Scientist: The target is a polymerase nucleotidyl transferase domain-containing protein from Phaeodactylibacter: MEHSIFETNRTALQSICEKYRVSKLFAFGSVTTARFDYDKSDLDLMVELEHMPPIQKGEYLMAIWNELEQLFGRKVDLLTDQPIQNPYFRSEVFSTRQLIFDGQRKEVSC

The starting nanobody, numbered sequentially along its chain, is: QVQLQESGGGLVQAGGSLRLSCAASGSLSDDSLMGWYRQAPGKEREFVAAIESDRETSYADSVKGRFTISRDNAKNTVYLQMNSLKPEDTAVYYCAVLGFGPRISGYWGQGTQVTVSS

Predicted complex (target, then binder):
């Protein structure tokens, strides 16, 4: 698979991530597998933001969530950088996650 | 699963006031952000106001000084008091709730129409 939903939307995705000071964005779960249904599947993402005051972090997370759903035309489930308590879910996330945007390089990856 | 029910919209003359309410039912994490977005015909949905569980607030510049957001944590209900309404405030207003934990749980209401006549 040479072109992903993230590559197709590269410019817009990069713009959102830069606007809201995303340090890292990961995809995980079904979007990283052959089982992803491009018409129907929810999009599982994990976001890390640069350091910022708590009220600004909440506002940016709400804005990111809204803009990613509009960009991809589907429900987006976001994880933050908080610890994942469920060990089976934690294992799934870290075993499947793929870096999509790196704020240090200001690049969308596929 | 959280369900959101908005109320309080309607038709009002410019300069008038409306109060929107949004009640969240179901399980909502203790740490949450509740707020309002709006969408006018042919435009993208835009941020209006938000309030955290500790009641810190944020407003879009276009509504500062005219709109006041508040919440009742015991009822999981957010309110938007809208004063000095202008025709430009005409839109569908959507309640939005983010529950914070290791997973962000995001919910939208069905929307309530606010129409401000000149």
């Amino acid at each position: 698979m040479e072109h992903s939903i993230f590559e197709t939307n590269r410019t817009a995705l990069q713009s959102i991530c830069e606007k809201y000071r995303v340090s890292k964005l990961f995809a995980f779960g079904s979007v990283t597998t052959a089982r992803f249904d491009y018409d129907k599947s929810d999009l599982d993402l994990m976001v890390e933001l640069e350091h910022m005051p708590p009220i600004q972090k909440g506002e940016y997370l709400m804005a990111i969530w809204n803009e990613l759903e509009q960009l991809f035309g589907r429900k987006v489930d976001l994880l933050t950088d908080q610890p994942i308590q469920n060990p089976y879910f934690r294992s799934e996330v870290f075993s499947t996650r793929q870096l999509i945007f790196d704020g240090q390089r200001k690049e969308v990856s596929c | 699963q959280v369900q959101l029910q908005e109320s309080g919209g309607g038709l009002v003359q410019a300069g008038g006031s409306l109060r929107l309410s949004c009640a969240a039912s179901g399980s909502l994490s203790d740490d949450s952000l509740m707020g309002w977005y709006r969408q006018a015909p042919g435009k993208e949905r835009e941020f209006v106001a938000a309030i955290e569980s500790d009641r810190e607030t944020s407003y879009a510049d276009s509504v500062k000084g005219r709109f006041t957001i508040s919440r009742d944590n015991a009822k999981n209900t957010v309110y938007l008091q809208m004063n000095s309404l202008k025709p430009e405030d005409t839109a569908v207003y959507y309640c939005a709730v983010l529950g914070f934990g290791p997973r962000i749980s995001g919910y939208w209401g069905q929307g309530t129409q606010v129409t401000v006549s000149s």

Colleague: The structures and outcomes here come from a structural model, so they are plausible predictions that no measurement has verified.

Scientist: The first trial pairs R103S with Y107V in the binder's CDR3. Does predicted binding rise?

Colleague: No, it falls. Arg103 forms a salt bridge with target Asp77 and rests against target Leu79 and Phe89, while Tyr107 only grazes target Trp65. The variant has no reliable pose. Losing the salt bridge may matter, but this trial cannot separate the mutations.

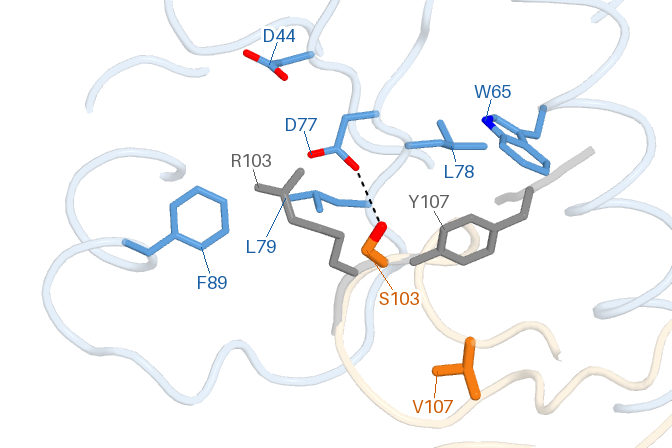
R103S and Y107V near target Trp65, Asp77, Leu79 and Phe89, with old side chains gray, new ones orange and target residues blue. Dashes in these pictures mark polar contacts in a single prediction; the text counts only contacts that most of the models share.

Scientist: Would A96Y with L98E, also in CDR3, be expected to raise or lower binding relative to the start?

Colleague: Lower it, most likely. Ala96 and Leu98 both lie against target Met62, and Leu98 also meets target Trp65. The new contacts are uncertain, but a bulky ring could crowd this hydrophobic patch, and a carboxylate would be costly to bury there.

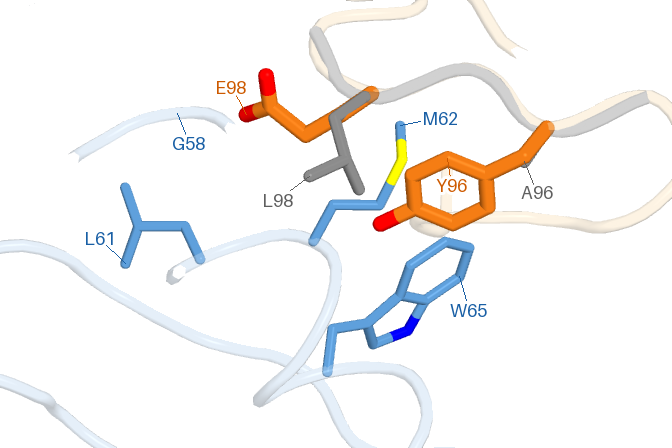
A96Y and L98E, laid onto the earlier pose, beside target Leu61, Met62 and Trp65.

Scientist: Is binding enhanced by L33I in CDR1 together with G106V in CDR3?

Colleague: No, it is predicted to diminish. Leu33 sits against target Gly58 and Met62, and Gly106 brushes target Trp65. Both replacements branch close to the backbone and may fit poorly against that helix, though without a dependable pose neither can be singled out.

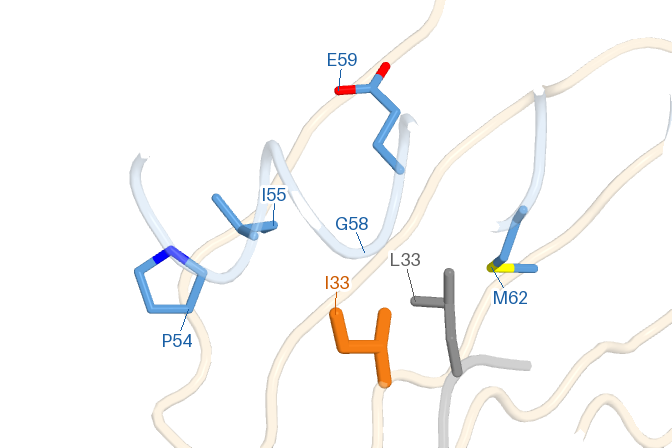
L33I with target Ile55, Gly58, Glu59 and Met62.

Scientist: Does P102S in CDR3 favor binding or disfavor it?

Colleague: Neither, the prediction suggests. Pro102 only skims the target around Leu79, Thr80 and Gln82 to Ile84, so there may be little to lose. The serine variant cannot be placed with confidence, which leaves some doubt, and it is not kept.

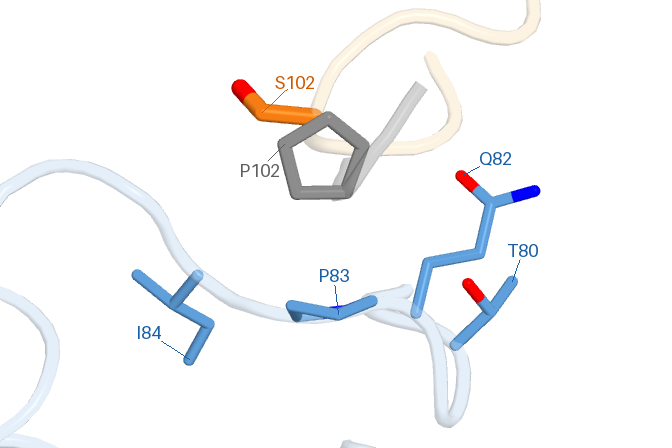
P102S beside target Thr80, Gln82, Pro83 and Ile84.

Scientist: Does combining S58P in CDR2 with I104D in CDR3 impair binding?

Colleague: Yes, modelled binding is impaired. Ser58 hydrogen-bonds to target Glu59. Ile104 nestles among target Leu61, Leu78 and Thr80, pairing its backbone with that of Leu78. No clear pose emerges for the variant. Proline removes a hydroxyl and aspartate brings charge to a largely nonpolar site, so either could be responsible.

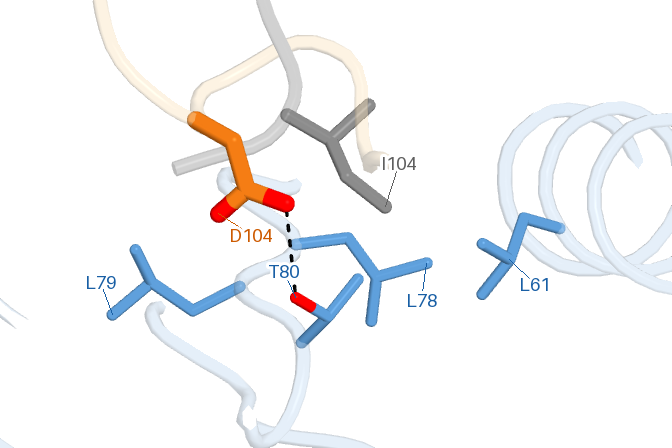
I104D with target Leu61, Leu78, Leu79 and Thr80.

Scientist: What's the likely effect of P102A?

Colleague: Likely no real change in predicted binding. Alanine retains only a faint contact with target Leu79, and binder Arg103 loses its salt bridge to target Asp77. The contacts don't explain why that loss goes unpenalized. The start remains the best design so far.

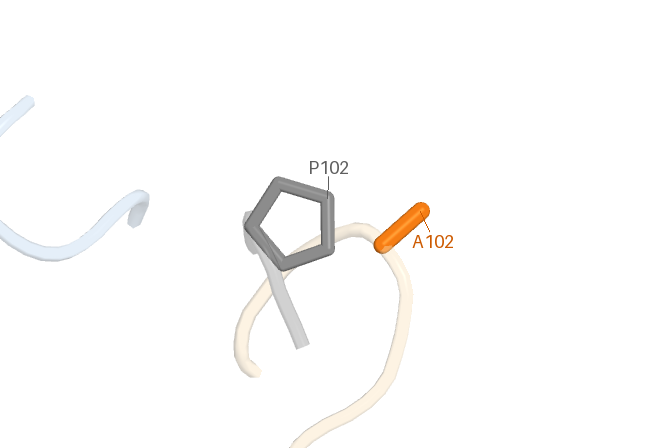
P102A, with the old binder laid onto the new pose and no target residue close enough to draw.

Scientist: Does binding rise after S58H?

Colleague: No, it is computed to fall. This replaces the serine that hydrogen-bonds to target Glu59. The variant's placement is unresolved, but the larger histidine ring may be unable to reproduce that short polar contact with the target helix.

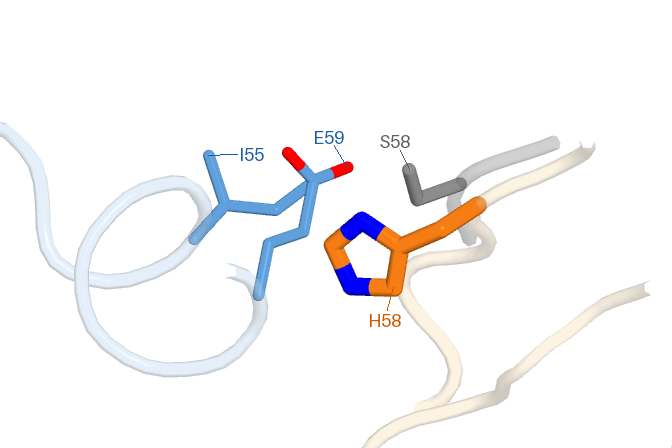
S58H beside target Ile55 and Glu59.

Scientist: Would R103K be expected to raise or lower binding?

Colleague: Neither; it would likely stay unchanged. Lysine preserves the salt bridge to target Asp77 and the contact with Leu79, though not the one with Phe89, and binder Ser58 now meets target Ile55. Either positive side chain seems to serve here. Arginine stays.

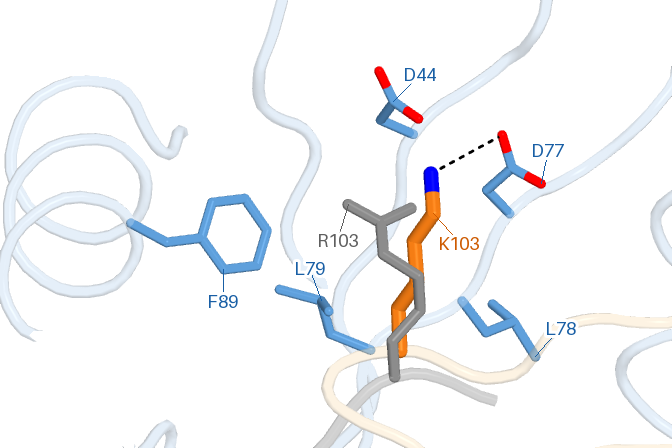
R103K with target Asp77, Leu79 and Phe89.

Scientist: Is binding enhanced by G101D in CDR3?

Colleague: No, the model has it diminished. Gly101 makes only glancing contact with target Gln82, and the aspartate variant has no trustworthy pose, so contacts explain little. The loop may need glycine's small size or backbone freedom.

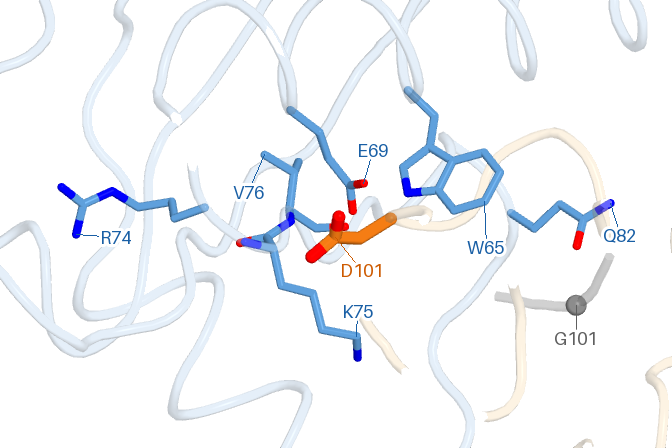
G101D, laid onto the earlier pose, with target Trp65, Glu69, Arg74, Lys75, Val76 and Gln82.

Scientist: Does R103S on its own favor binding or disfavor it?

Colleague: It is predicted to disfavor it. The new pose is uncertain, but serine is uncharged and probably too short to replace arginine against target Asp77 and Leu79. Since lysine is tolerated, I infer that length, positive charge or both matter here.

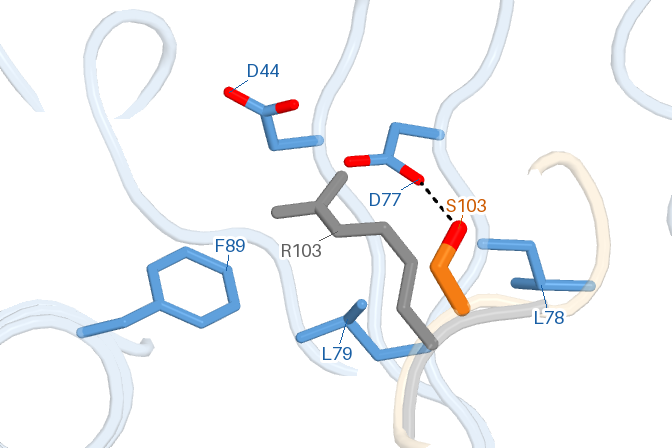
R103S with target Asp77, Leu79 and Phe89.

Scientist: Does E52D in CDR2 impair binding?

Colleague: No, it greatly improves predicted binding. Glu52 leans on target Ile55, and so does Asp52, so the contacts don't account for the gain. Perhaps the shorter side chain holds the same charge more comfortably beside that hydrophobic residue. The E52D variant becomes the best design so far.

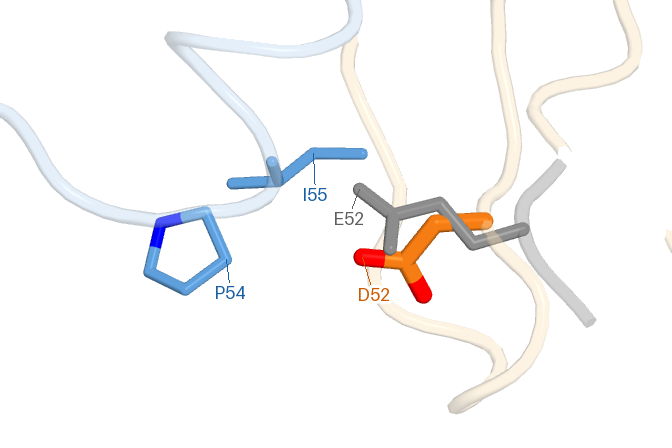
E52D beside target Pro54 and Ile55.

Scientist: On that background, what's the likely effect of F100I with G106A in CDR3?

Colleague: A gain in binding is expected. Phe100 lightly touches target Gly58 and Leu61, and Ile100 is similarly peripheral, near Gly58 and Gln82. Ala106 settles against target Trp65, which glycine only grazes, while binder Leu98 loses contact with that ring. The backbone of binder Gly101 gains a hydrogen bond to target Thr80, and binder Pro102 closes onto target Gln82 and Pro83. The loop seems better seated, though neither mutation can take sole credit. Both carry forward.

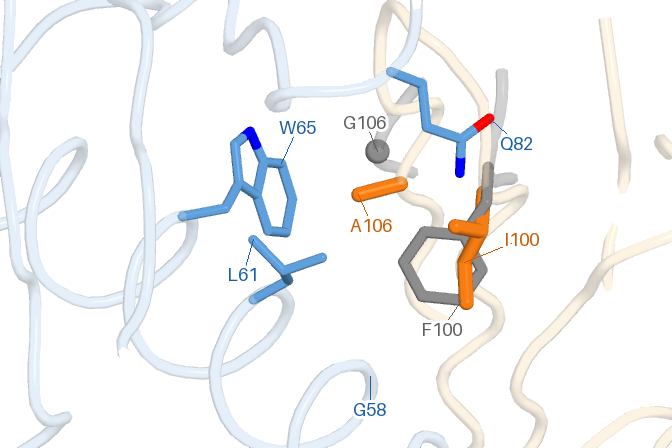
F100I and G106A with target Gly58, Leu61, Trp65 and Gln82.

Scientist: Does binding rise after adding V97M in CDR3?

Colleague: No, it stays flat in the model. Valine and methionine alike scarcely reach target Met62, so the extra length apparently adds nothing to the interface. Val97 stays.

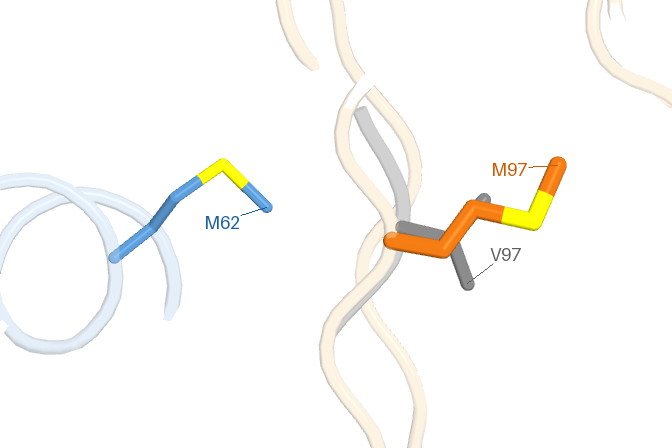
V97M near target Met62.

Scientist: Relative to the best design so far, would G101A with R103K be expected to raise or lower binding?

Colleague: Lower it, most likely, and by a lot. Ala101 keeps the backbone hydrogen bond to target Thr80, and Lys103 still engages target Asp77 and Leu79, so the contacts offer no explanation. The earlier tolerance of R103K and the loss with G101D point toward a need for glycine at 101. However, those trials use the starting design, and G101A is not isolated here.

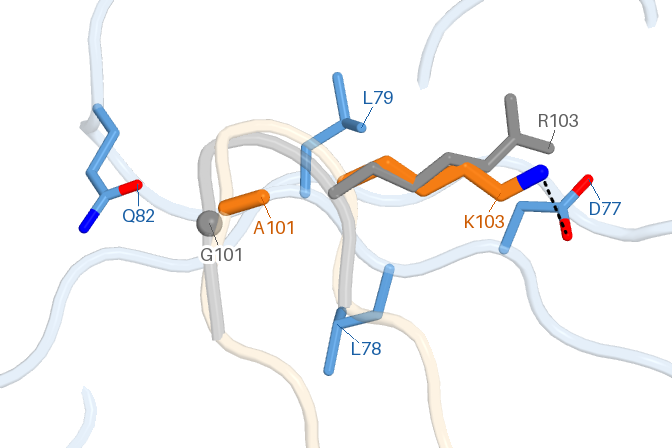
G101A and R103K with target Asp77, Leu78, Leu79 and Gln82.

Scientist: Is binding enhanced by L98P?

Colleague: No, predicted binding is sharply diminished. Leu98 now lies against target Leu61 and Met62, whereas proline reaches only Gly58. Other contacts shift too: binder Leu33 trades target Gly58 for Ile55, and binder Glu56 and Ala96 lose target Ile55 and Met62, respectively. New contacts from binder Arg103 to target Phe89 and binder Trp108 to target Met62 apparently don't compensate. Proline probably sacrifices hydrophobic reach and may distort the backbone.

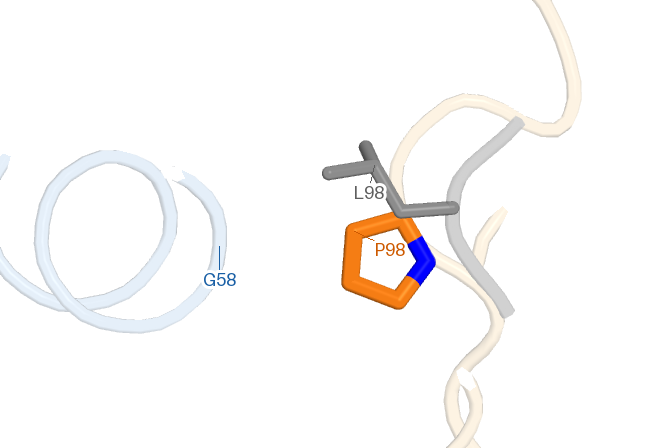
L98P near target Gly58, with the old binder laid onto the new pose.

Scientist: Does I104L favor binding or disfavor it?

Colleague: It favors it, according to the prediction. Leucine keeps isoleucine's contacts with target Leu78 and Thr80, including the backbone hydrogen bond to Leu78, and also reaches target Leu61 and Trp65. Nearby, binder Leu98 moves from target Leu61 to Trp65. Binder Ala106 and Trp108 pick up target Met62 as binder Ala96 releases it, and Trp108 leaves target Trp65. Branching farther from the backbone may help leucine fit between the target's strand and helix. I104L joins the best design so far.

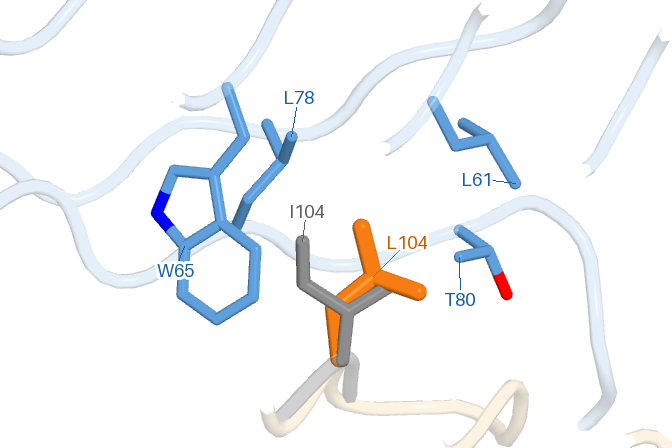
I104L among target Leu61, Trp65, Leu78 and Thr80.

Scientist: Does M34W in CDR1 impair binding?

Colleague: No, computed binding is left intact. Neither methionine nor tryptophan makes a lasting contact with the target here, which probably explains the indifference to size. Met34 stays.

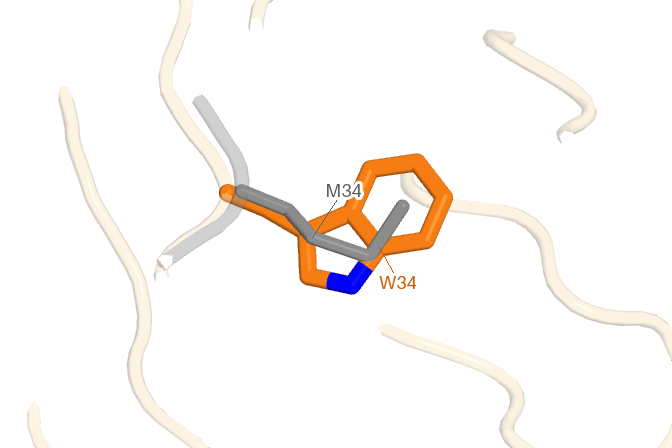
M34W, with no target residue close enough to draw.

Scientist: Which design is best overall?

Colleague: The one carrying E52D, F100I, I104L and G106A, which has a confidently modelled interface and is predicted to bind far better than the start: QVQLQESGGGLVQAGGSLRLSCAASGSLSDDSLMGWYRQAPGKEREFVAAIDSDRETSYADSVKGRFTISRDNAKNTVYLQMNSLKPEDTAVYYCAVLGIGPRLSAYWGQGTQVTVSS

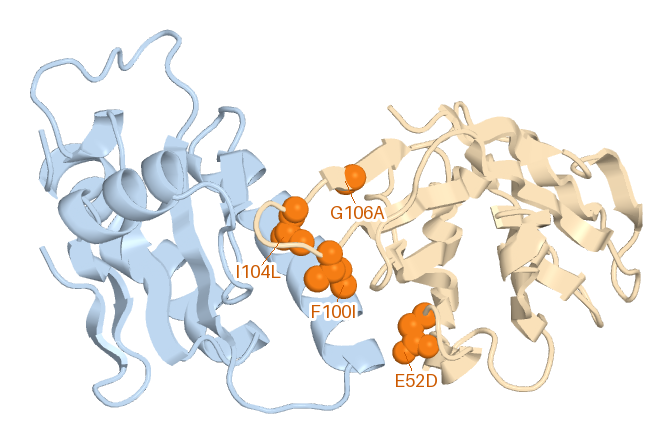
The whole final complex, with the target pale blue, the binder pale orange and side chains that differ from the start as orange spheres.

Scientist: So what does this target want from a binder?

Colleague: The predictions favor nonpolar cover for the target's helical face at Gly58, Leu61, Met62 and Trp65. The binder supplies it through aliphatic Leu33, Leu98, Ile100 and Leu104, a small Ala106, and the framework aromatics Tyr37 and Trp108. Alongside, the backbones of binder Gly101, Pro102 and Leu104 hydrogen-bond to target Thr80 or Leu78, and a long, positive side chain at binder position 103 meets target Asp77 and Leu79. In CDR2, they favor aspartate over glutamate at 52, beside target Ile55, and a small hydrogen-bonding serine at 58, facing target Glu59.

They argue against proline at binder position 98, histidine at 58, serine at 103 and probably any replacement of Gly101. Negative charge at 98 or 104 also looks unfavorable, though that evidence comes only from paired mutations. Positions 34, 97 and 102 tolerate the substitutions tried without benefit. The predicted gains all come from adjusting side-chain size and shape while leaving charge unchanged.